Mutations in a nanobody designed against a GST N-terminal domain-containing protein

The target was a GST N-terminal domain-containing protein, with the sequence: MSDTTSRPIVYFKNNCPFCLKVKLFLLEAGMMDDVEIREFEPGSKQEKEIRAELDTRLEKVSFPSAQLEPGRYIAESDDIIAFLAARSGREPASMPVLNNYVEGALKPMLKLWKENLELKAAAA

The starting nanobody, numbered sequentially along its chain like the target, was: QVQLQESGGGLVQAGGSLRLSCAVSGITVTDFTMYWYRQAPGKQRELVAIILRGGIEAYADSAKGRFTISRDNTKNTVYLQMDNLKPEDTAVYYCNAKDSNGQYWGQGTQVTVSS

Computed backbone of the complex, before any changes:
């Protein structure tokens, strides 16, 4: 009959490393069509609209975020990936592009950023 | 020391029910995404269910409508209620805890469903 089940909605901020993690998961899993993507440039009209929606639903607005089903919202890239992977039977650990990004770029970048802050604090 | 200890497995007839438990020590279950996986002989380990740190649940298609993940924060324990069991559910079931730093595995509990 008519389809009343909505797709999950994922909210992305452009140029966000954690949003890229979720995008890579979706691309490598072949799930780009299984979700509705709402992406914005920082400072845009779309950002204001998306934040207004999320502000009524999340205790703290952050990106990426997702509406899993009507009225059911989460944040955190790892949680979003875990949820979508579970529903689709996909295994993130078997996705070489995603894992190469996470292990080879994202984690090293975060470590270096933390070390930079610690070095600056020590030099001050 | 972190330990995840599964229990509650066993032999059950098709259509029956089992409740698996994962007793957790050394970490707090609400700080982790908690998982149930299973592995049948000759097959790859597959996800069955998750419960996110905030309590939201998700299920693999094979488990939907029949299995329920839950947790008891006061006992630091995660459960998998399995109803309407089928021979295809025969596997070793593993508890897993994951956060941004890493993950921990239990040793598994055998579930055997006879026709």
């Amino acid at each position: 009959m008519s389809d009343t089940t909505s797709r999950p909605i994922v909210y992305f901020k452009n140029n966000c490393p954690f949003c890229l993690k979720v995008k890579l998961f979706l691309l490598e899993a072949g799930m780009m069509d299984d979700v509705e993507i709402r992406e914005f440039e920082p400072g845009s009209k779309q950002e204001k609209e998306i934040r207004a929606e999320l502000d009524t639903r999340l205790e703290k607005v952050s990106f990426p975020s997702a509406q899993l089903e009507p009225g059911r919202y989460i944040a955190e890239s790892d949680d979003i990936i875990a949820f979508l992977a579970a529903r689709s039977g996909r295994e993130p650990a078997s996705m070489p592009v995603l894992n190469n990004y996470v292990e080879g770029a994202l984690k090293p970048m975060l470590k270096l950023w933390k070390e930079n802050l610690e070095l600056k604090a020590a030099a001050a | 020391q972190v330990q995840l200890q599964e229990s509650g497995g066993g032999l059950v007839q098709a259509g029956g029910s089992l409740r698996l438990s994962c007793a957790v020590s050394g970490i707090t279950v609400t700080d982790f995404t908690m998982y149930w996986y299973r592995q049948a002989p000759g097959k790859q380990r597959e996800l069955v269910a998750i419960i996110l740190r905030g309590g939201i649940e998700a299920y693999a298609d094979s488990a939907k409508g029949r299995f329920t993940i839950s947790r008891d924060n006061t006992k630091n324990t995660v459960y998998l209620q399995m109803d309407n069991l089928k021979p295809e559910d025969t596997a070793v079931y593993y508890c897993n805890a994951k956060d941004s730093n890493g993950q921990y595995w239990g040793q598994g509990t055998q579930v055997t469903v006879s026709s």

All structures and effects on binding described here were computed, and none was measured.

The Tyr35 to Arg variant of the binder was predicted to lose much of its affinity. In the starting design, Tyr35 of CDR1 only grazed the target's Ala82, and with arginine the model could not place the binder reliably. A long, charged side chain may have been a poor match for this small nonpolar residue. The starting design remained the running best.

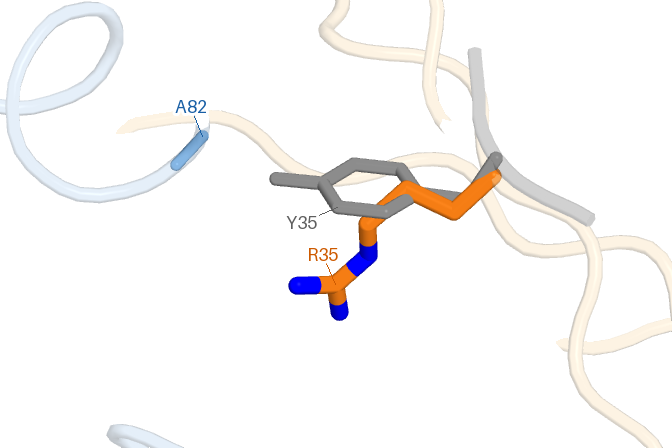
Tyr35 to Arg beside the target's Ala82, with the old side chain in gray, the new one in orange and the target in blue. Each close-up shows one of several predicted models, with close polar atoms joined by dashes; some don't hold up in repeat predictions, and the text doesn't count them.

In the computational screen, Ile50 to Met together with Ser100 to Thr was predicted to weaken binding greatly. Ile50, in CDR2, had rested against the target's helical Ala82 and Ala86, while Ser100, in CDR3, lay at the edge of contact with its Asp78 and Lys107. The variant gave no trustworthy complex. Flexible methionine may have fitted the alanines less well than branched isoleucine, but the two mutations could not be separated, and neither was kept.

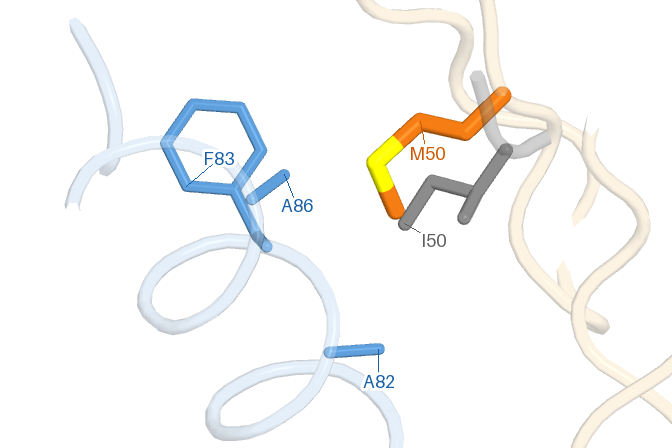
Ile50 to Met, shown with Ala82, Phe83 and Ala86 of the target.

When Ala58 to Val and Ser100 to Arg were applied together, the hold on the target was predicted to weaken. Ala58 of CDR2 had lain against the target's Phe83, and the variant's binding position was uncertain. Valine may have crowded that ring, or arginine may have been repelled by the target's nearby Lys21 and Lys107. Both mutations were dropped.

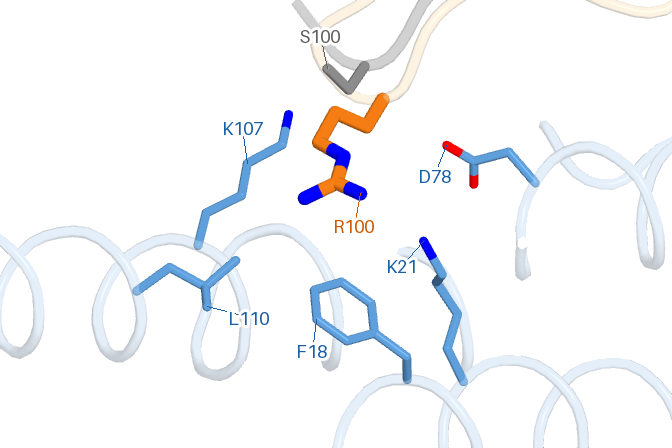
Ser100 to Arg among the target's Phe18, Lys21, Asp78, Lys107 and Leu110.

With Ile50 to Thr alone, the target was expected to be held far more weakly. No reliable arrangement of the two chains emerged. Threonine retains the branch of isoleucine but is shorter and carries a hydroxyl, for which the methyl groups of the target's Ala82 and Ala86 offered no partner. This suggested a preference for a nonpolar residue, and Ile50 stayed.

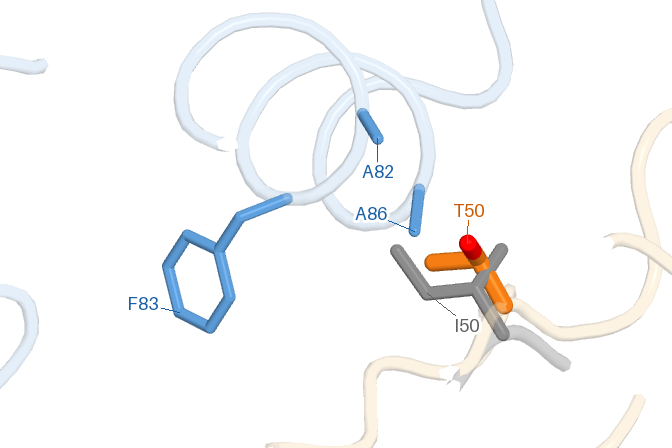
Ile50 to Thr facing the target's Ala82, Phe83 and Ala86.

The Ser100 to Phe variant was predicted to gain affinity, and it became the running best. Where serine had merely brushed the target's Asp78 and Lys107, phenylalanine nestled against its Leu106, Lys107 and Leu110 and made a backbone hydrogen bond to Lys107. Elsewhere, the binder's Leu52 came into contact with the target's Phe83. The ring probably helped by covering a hydrophobic patch, formed by the leucines and the aliphatic part of the lysine, that serine was too small to reach.

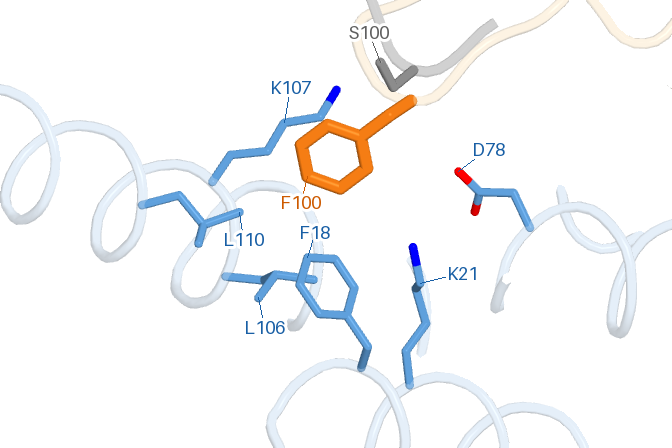
Ser100 to Phe with the target's Phe18, Lys21, Asp78, Leu106, Lys107 and Leu110.

Screened on this new background, Asp99 to Thr was predicted to weaken binding sharply. Asp99 of CDR3 had made only a glancing contact with the target's Asp78, yet the variant could not be positioned with confidence. Removing one of two neighbouring negative charges might have seemed harmless, and the contacts did not explain the loss. The running best was unchanged.

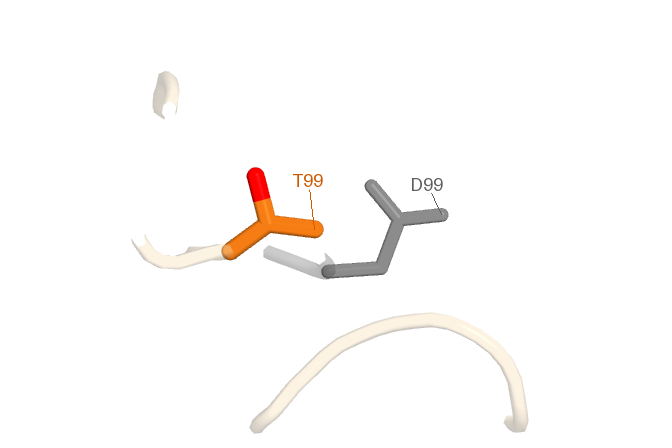
Asp99 to Thr, with no target residue near enough to be drawn.

When Ile56 to Leu was applied, the predicted strength of binding stayed about the same. Ile56 of CDR2 had lain against Leu68 and Arg72, in the target's strands, and against its helical Phe83. Leucine kept the contacts with Arg72 and Phe83 but gave up Leu68. The site appeared to accept either shape of a medium-sized hydrophobic side chain, and the running best retained isoleucine.

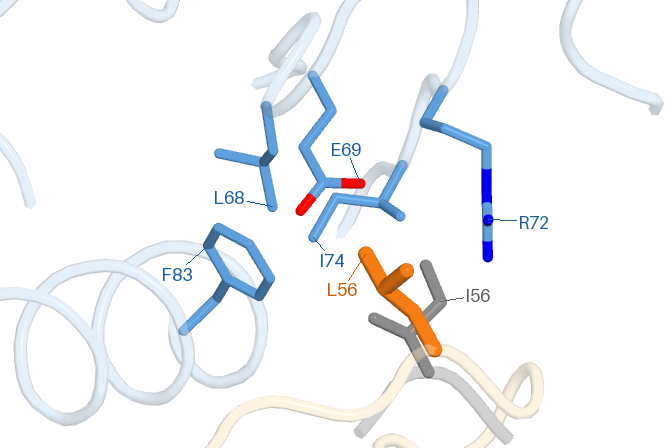
Ile56 to Leu near the target's Leu68, Arg72, Ile74 and Phe83.

With Thr33 to Ile and Asp99 to Thr combined, the target was expected to be held more tightly, and both mutations entered the running best. Thr33 of CDR1 had formed a hydrogen bond with the target's Asp79, which isoleucine exchanged for close contact with Asp78, Asp79 and Ala82. Thr99, like the aspartate before it, only skimmed the target's Asp78. New backbone hydrogen bonds also linked the binder's Arg53 to the target's Asp79, and its Phe100 to the target's Asp78. Since Asp99 to Thr alone had fared badly, Ile33 made the difference, perhaps by seating the binder more snugly on the helix. Whether Thr99 helped in its presence remained unknown.

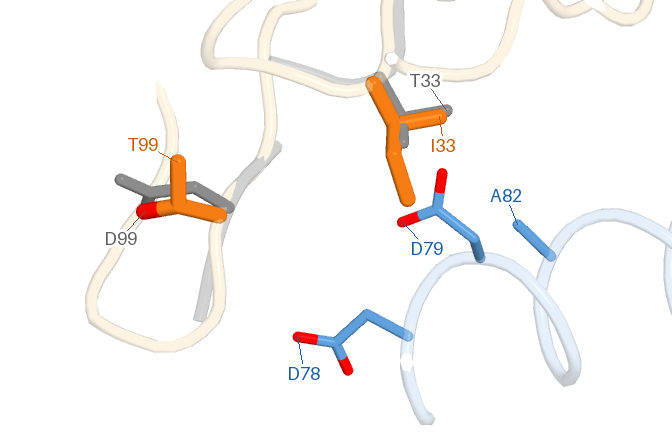
Thr33 to Ile and Asp99 to Thr, shown with the target's Asp78, Asp79 and Ala82.

The variant carrying Ile33 to Tyr and Phe100 to Asp was predicted to suffer a large loss of affinity, and was discarded. Ile33 had fitted against the target's Asp78, Asp79 and Ala82, and Phe100 against its Phe18, Leu106, Lys107 and Leu110. No dependable complex was modelled without them. Tyrosine may have been too bulky, while aspartate brought a charge to a largely hydrophobic patch close to the target's own Asp78. Either could have accounted for the result.

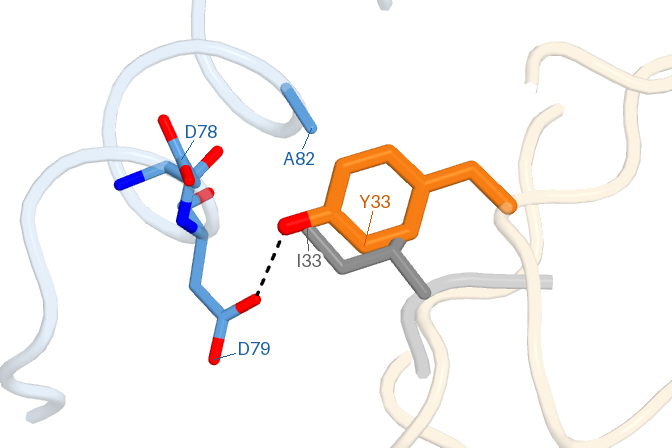
Ile33 to Tyr beside Asp78, Asp79 and Ala82 of the target.

In the screen, Arg53 to Ser with Tyr59 to Leu, both in CDR2, was predicted to weaken binding severely. Arg53 had engaged the target's Asp79 through a salt bridge and a backbone hydrogen bond, whereas Tyr59 had little more than a passing contact with its Ala86. The variant's placement was unreliable. Loss of the charge pair was the more obvious explanation, although the leucine could also have contributed, and neither mutation was carried forward.

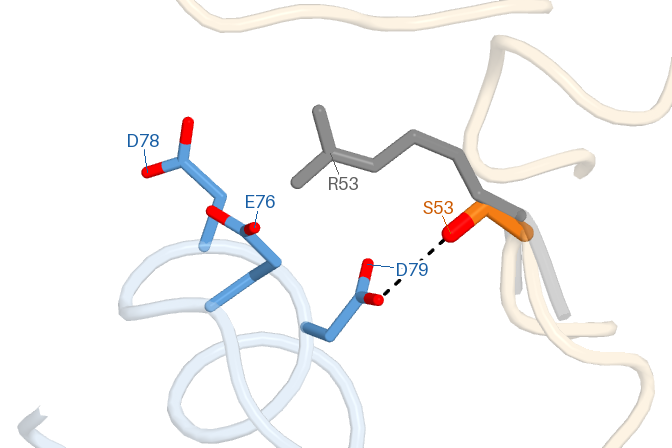
Arg53 to Ser near the target's Glu76, Asp78 and Asp79.

When Phe100 to Tyr was applied, the hold on the target was predicted to weaken greatly. Tyrosine preserved the backbone hydrogen bond to the target's Lys107, but lost the one to Asp78 along with the close fit against Phe18, Leu106, Lys107 and Leu110. A new salt bridge between the binder's Lys98 and the target's loop residue Glu91 did not compensate. The hydrophobic patch seemingly had no room or no partner for the added hydroxyl, and Phe100 was retained.

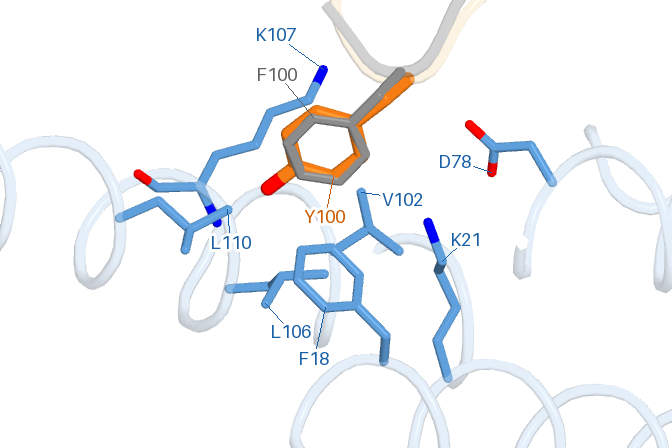
Phe100 to Tyr among the target's Phe18, Asp78, Val102, Leu106, Lys107 and Leu110.

With Ile33 to Val, the target was expected to be held much more weakly. Although valine is only one carbon smaller, the model no longer settled on a credible complex. The full reach of isoleucine across the target's Asp78, Asp79 and Ala82 appeared to matter, and valine also lacked the hydroxyl through which the original threonine had bonded to Asp79. Ile33 stayed in place.

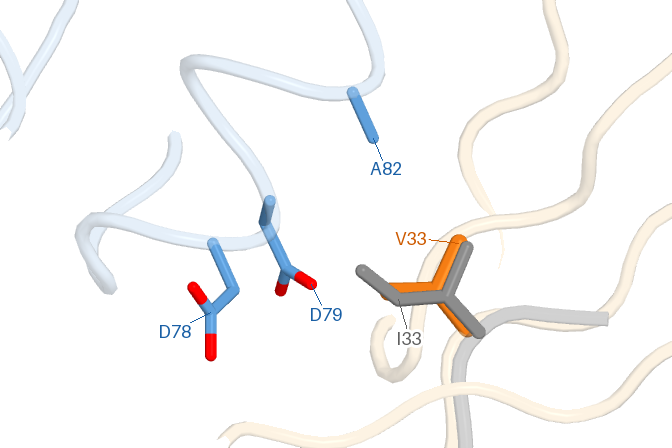
Ile33 to Val against the target's Asp78, Asp79 and Ala82.

The Ile33 to Asn and Gly54 to Glu variant was predicted to lose a great deal of affinity. Its binding position was unresolved, and it was set aside. Asparagine replaced the nonpolar surface that had met the target's Asp78, Asp79 and Ala82. Gly54 of CDR2 had lightly touched the same Asp79, so glutamate there may have caused repulsion or restricted the loop's backbone. The share of each mutation was unknown.

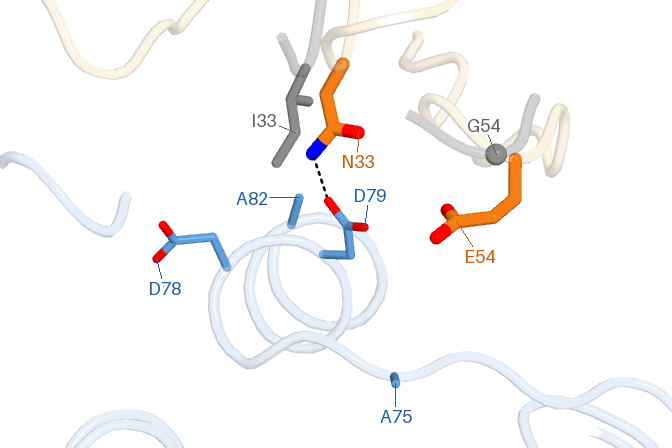
Ile33 to Asn and Gly54 to Glu with the target's Ala75, Asp78, Asp79 and Ala82.

In the screen, Leu52 to Asn combined with Thr99 to Ser was predicted to weaken binding drastically. Leu52 of CDR2 had rested on the target's Asp79 and Phe83, while Thr99 was marginal to its Asp78. The variant yielded no convincing complex and was not kept. A polar amide would plausibly cover the phenyl ring less well than leucine, but position 99 had already proved sensitive despite its slight contact, so the serine could not be dismissed.

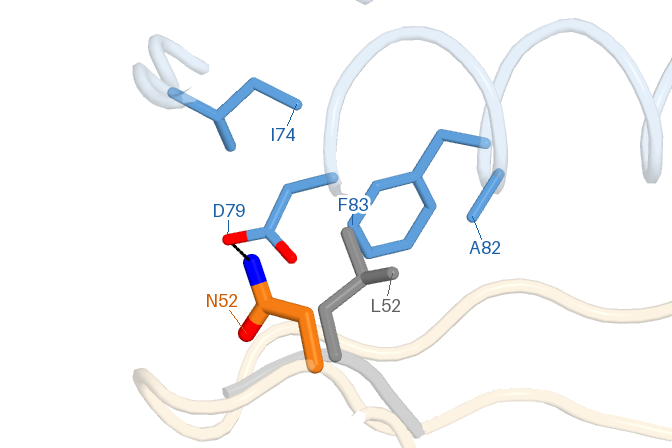
Leu52 to Asn near the target's Ile74, Asp79, Ala82 and Phe83.

When Ile50 to Trp was applied, the hold on the target was predicted to become far weaker. The binder could not be placed with any certainty. Tryptophan is largely hydrophobic, but its double ring was probably too big for the space that isoleucine had occupied over the target's Ala82 and Ala86. The running best did not change.

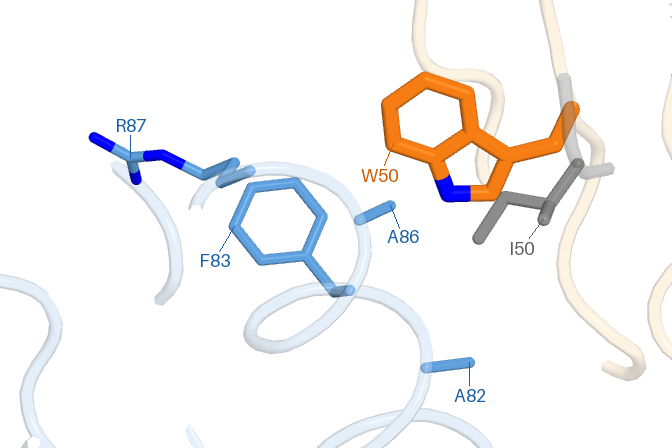
Ile50 to Trp facing the target's Ala82, Phe83, Ala86 and Arg87.

With Ile50 to Thr and Arg53 to Ser together, the target was expected to be held far less tightly. The pair put a hydroxyl opposite the target's Ala82 and Ala86 and removed the charge that had paired with its Asp79, leaving no reliable model of the complex. Threonine alone had been unfavourable in the starting design, so this result said little about the separate cost of losing Arg53. Neither mutation was adopted.

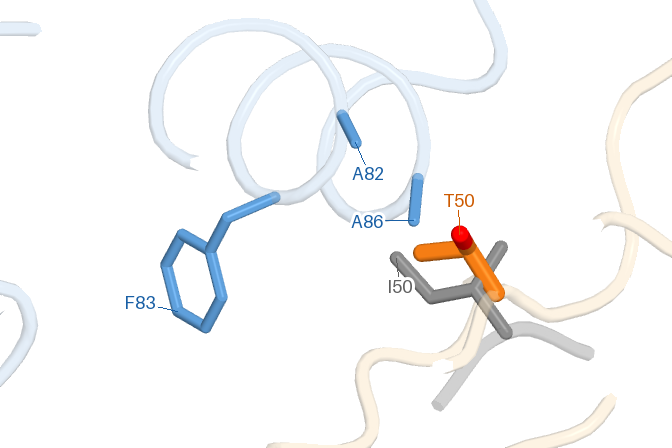
Ile50 to Thr, shown with Ala82, Phe83 and Ala86 of the target.

The Phe32 to Tyr and Ile50 to Val variant was predicted to gain affinity, and it became the running best. Position 32, in CDR1, made no persistent contact with the target as either residue, and Val50 touched the target's Ala82 and Ala86 more lightly than isoleucine had. The contacts therefore did not explain the gain. A smaller nonpolar residue may have let its neighbours settle, or tyrosine may have influenced the loop's shape, but neither mutation was tested alone.

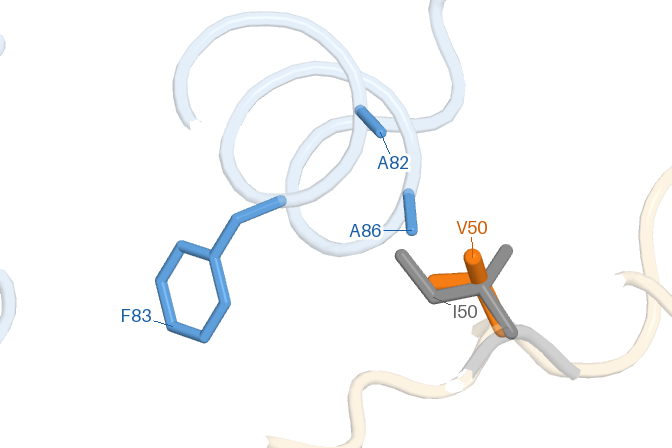
Ile50 to Val opposite the target's Ala82, Phe83 and Ala86.

In the screen, Tyr35 to Ser with Ala58 to Arg was predicted to weaken binding substantially, by a wide margin against the running best. Tyr35 had skirted the target's Ala82 and Ala58 had sat against its Phe83, and the variant's position on the target was in doubt. Serine may have left a gap, while arginine brought bulk and positive charge near the target's Arg87. Both positions had also changed in earlier unfavourable variants, and both kept their original residues.

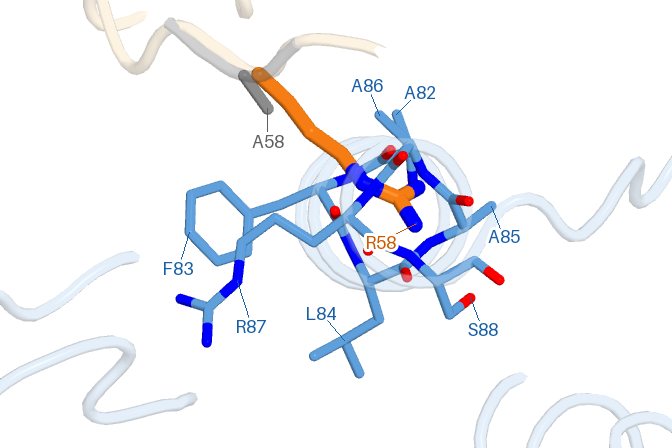
Ala58 to Arg, with the variant laid onto the earlier design's pose, near the target's Ala82, Phe83, Ala86 and Arg87.

When Val50 to Ala was applied, the hold on the target was predicted to weaken. Alanine lost even the light contact that valine had made with the target's Ala82 and Ala86, and the binder's Leu52 parted from the target's Phe83. A salt bridge formed between the binder's Lys98 and the target's Glu91, but did not make up the difference. Position 50 evidently needed some nonpolar bulk, perhaps to support the surrounding contacts, and valine was retained.

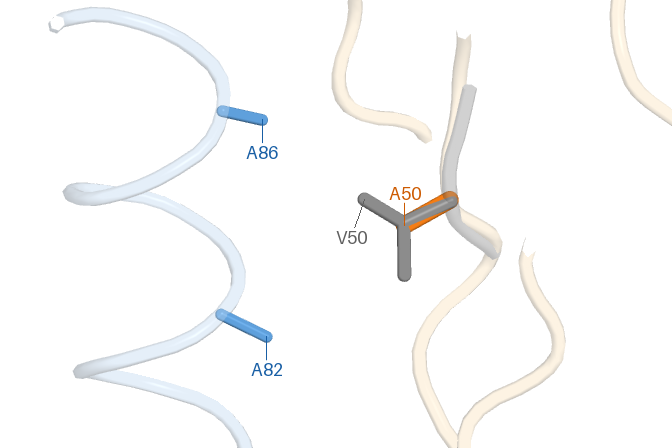
Val50 to Ala beside the target's Ala82 and Ala86.

The best design overall carried Phe32 to Tyr, Thr33 to Ile, Ile50 to Val, Asp99 to Thr and Ser100 to Phe. It was predicted to bind far better than the starting nanobody, and its interface was modelled with confidence. Its sequence was: QVQLQESGGGLVQAGGSLRLSCAVSGITVTDYIMYWYRQAPGKQRELVAVILRGGIEAYADSAKGRFTISRDNTKNTVYLQMDNLKPEDTAVYYCNAKTFNGQYWGQGTQVTVSS

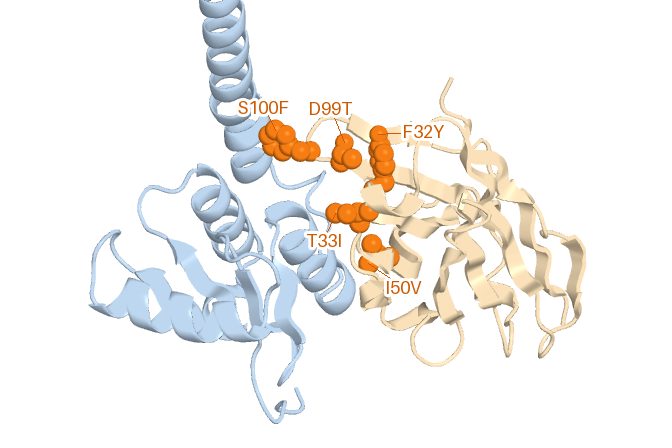
The final complex, with the target in pale blue, the binder in pale orange and the side chains that differ from the start as orange spheres.

Taken together, the predictions favored a mostly nonpolar binder surface laid along the target's helical stretch from Asp78 to Ala86. On the binder, Ile33 covered the target's Asp78, Asp79 and Ala82, while Arg53 supplied a positive partner for Asp79. The binder's Leu52, Ile56 and small Ala58 gathered around the target's Phe83, with leucine about as acceptable as isoleucine at position 56, and framework Leu47 rested on the target's Ala86. Position 50 suited a compact, branched, nonpolar residue, valine or isoleucine. At a second patch, formed by the target's Phe18, Leu106, Lys107 and Leu110, the predictions favored the unsubstituted aromatic ring of the binder's Phe100.

Single mutations in the binder argued against a hydroxyl on that ring, against shortening Ile33 to valine, against threonine, tryptophan or alanine at position 50, and against arginine at position 35. Paired mutations suggested, less firmly, avoiding larger residues at position 58, a polar residue at 52, an acid at 54 or 100, and the loss of Arg53. Position 99 called for caution, since threonine there was disfavored alongside Thr33 yet formed part of the best design alongside Ile33.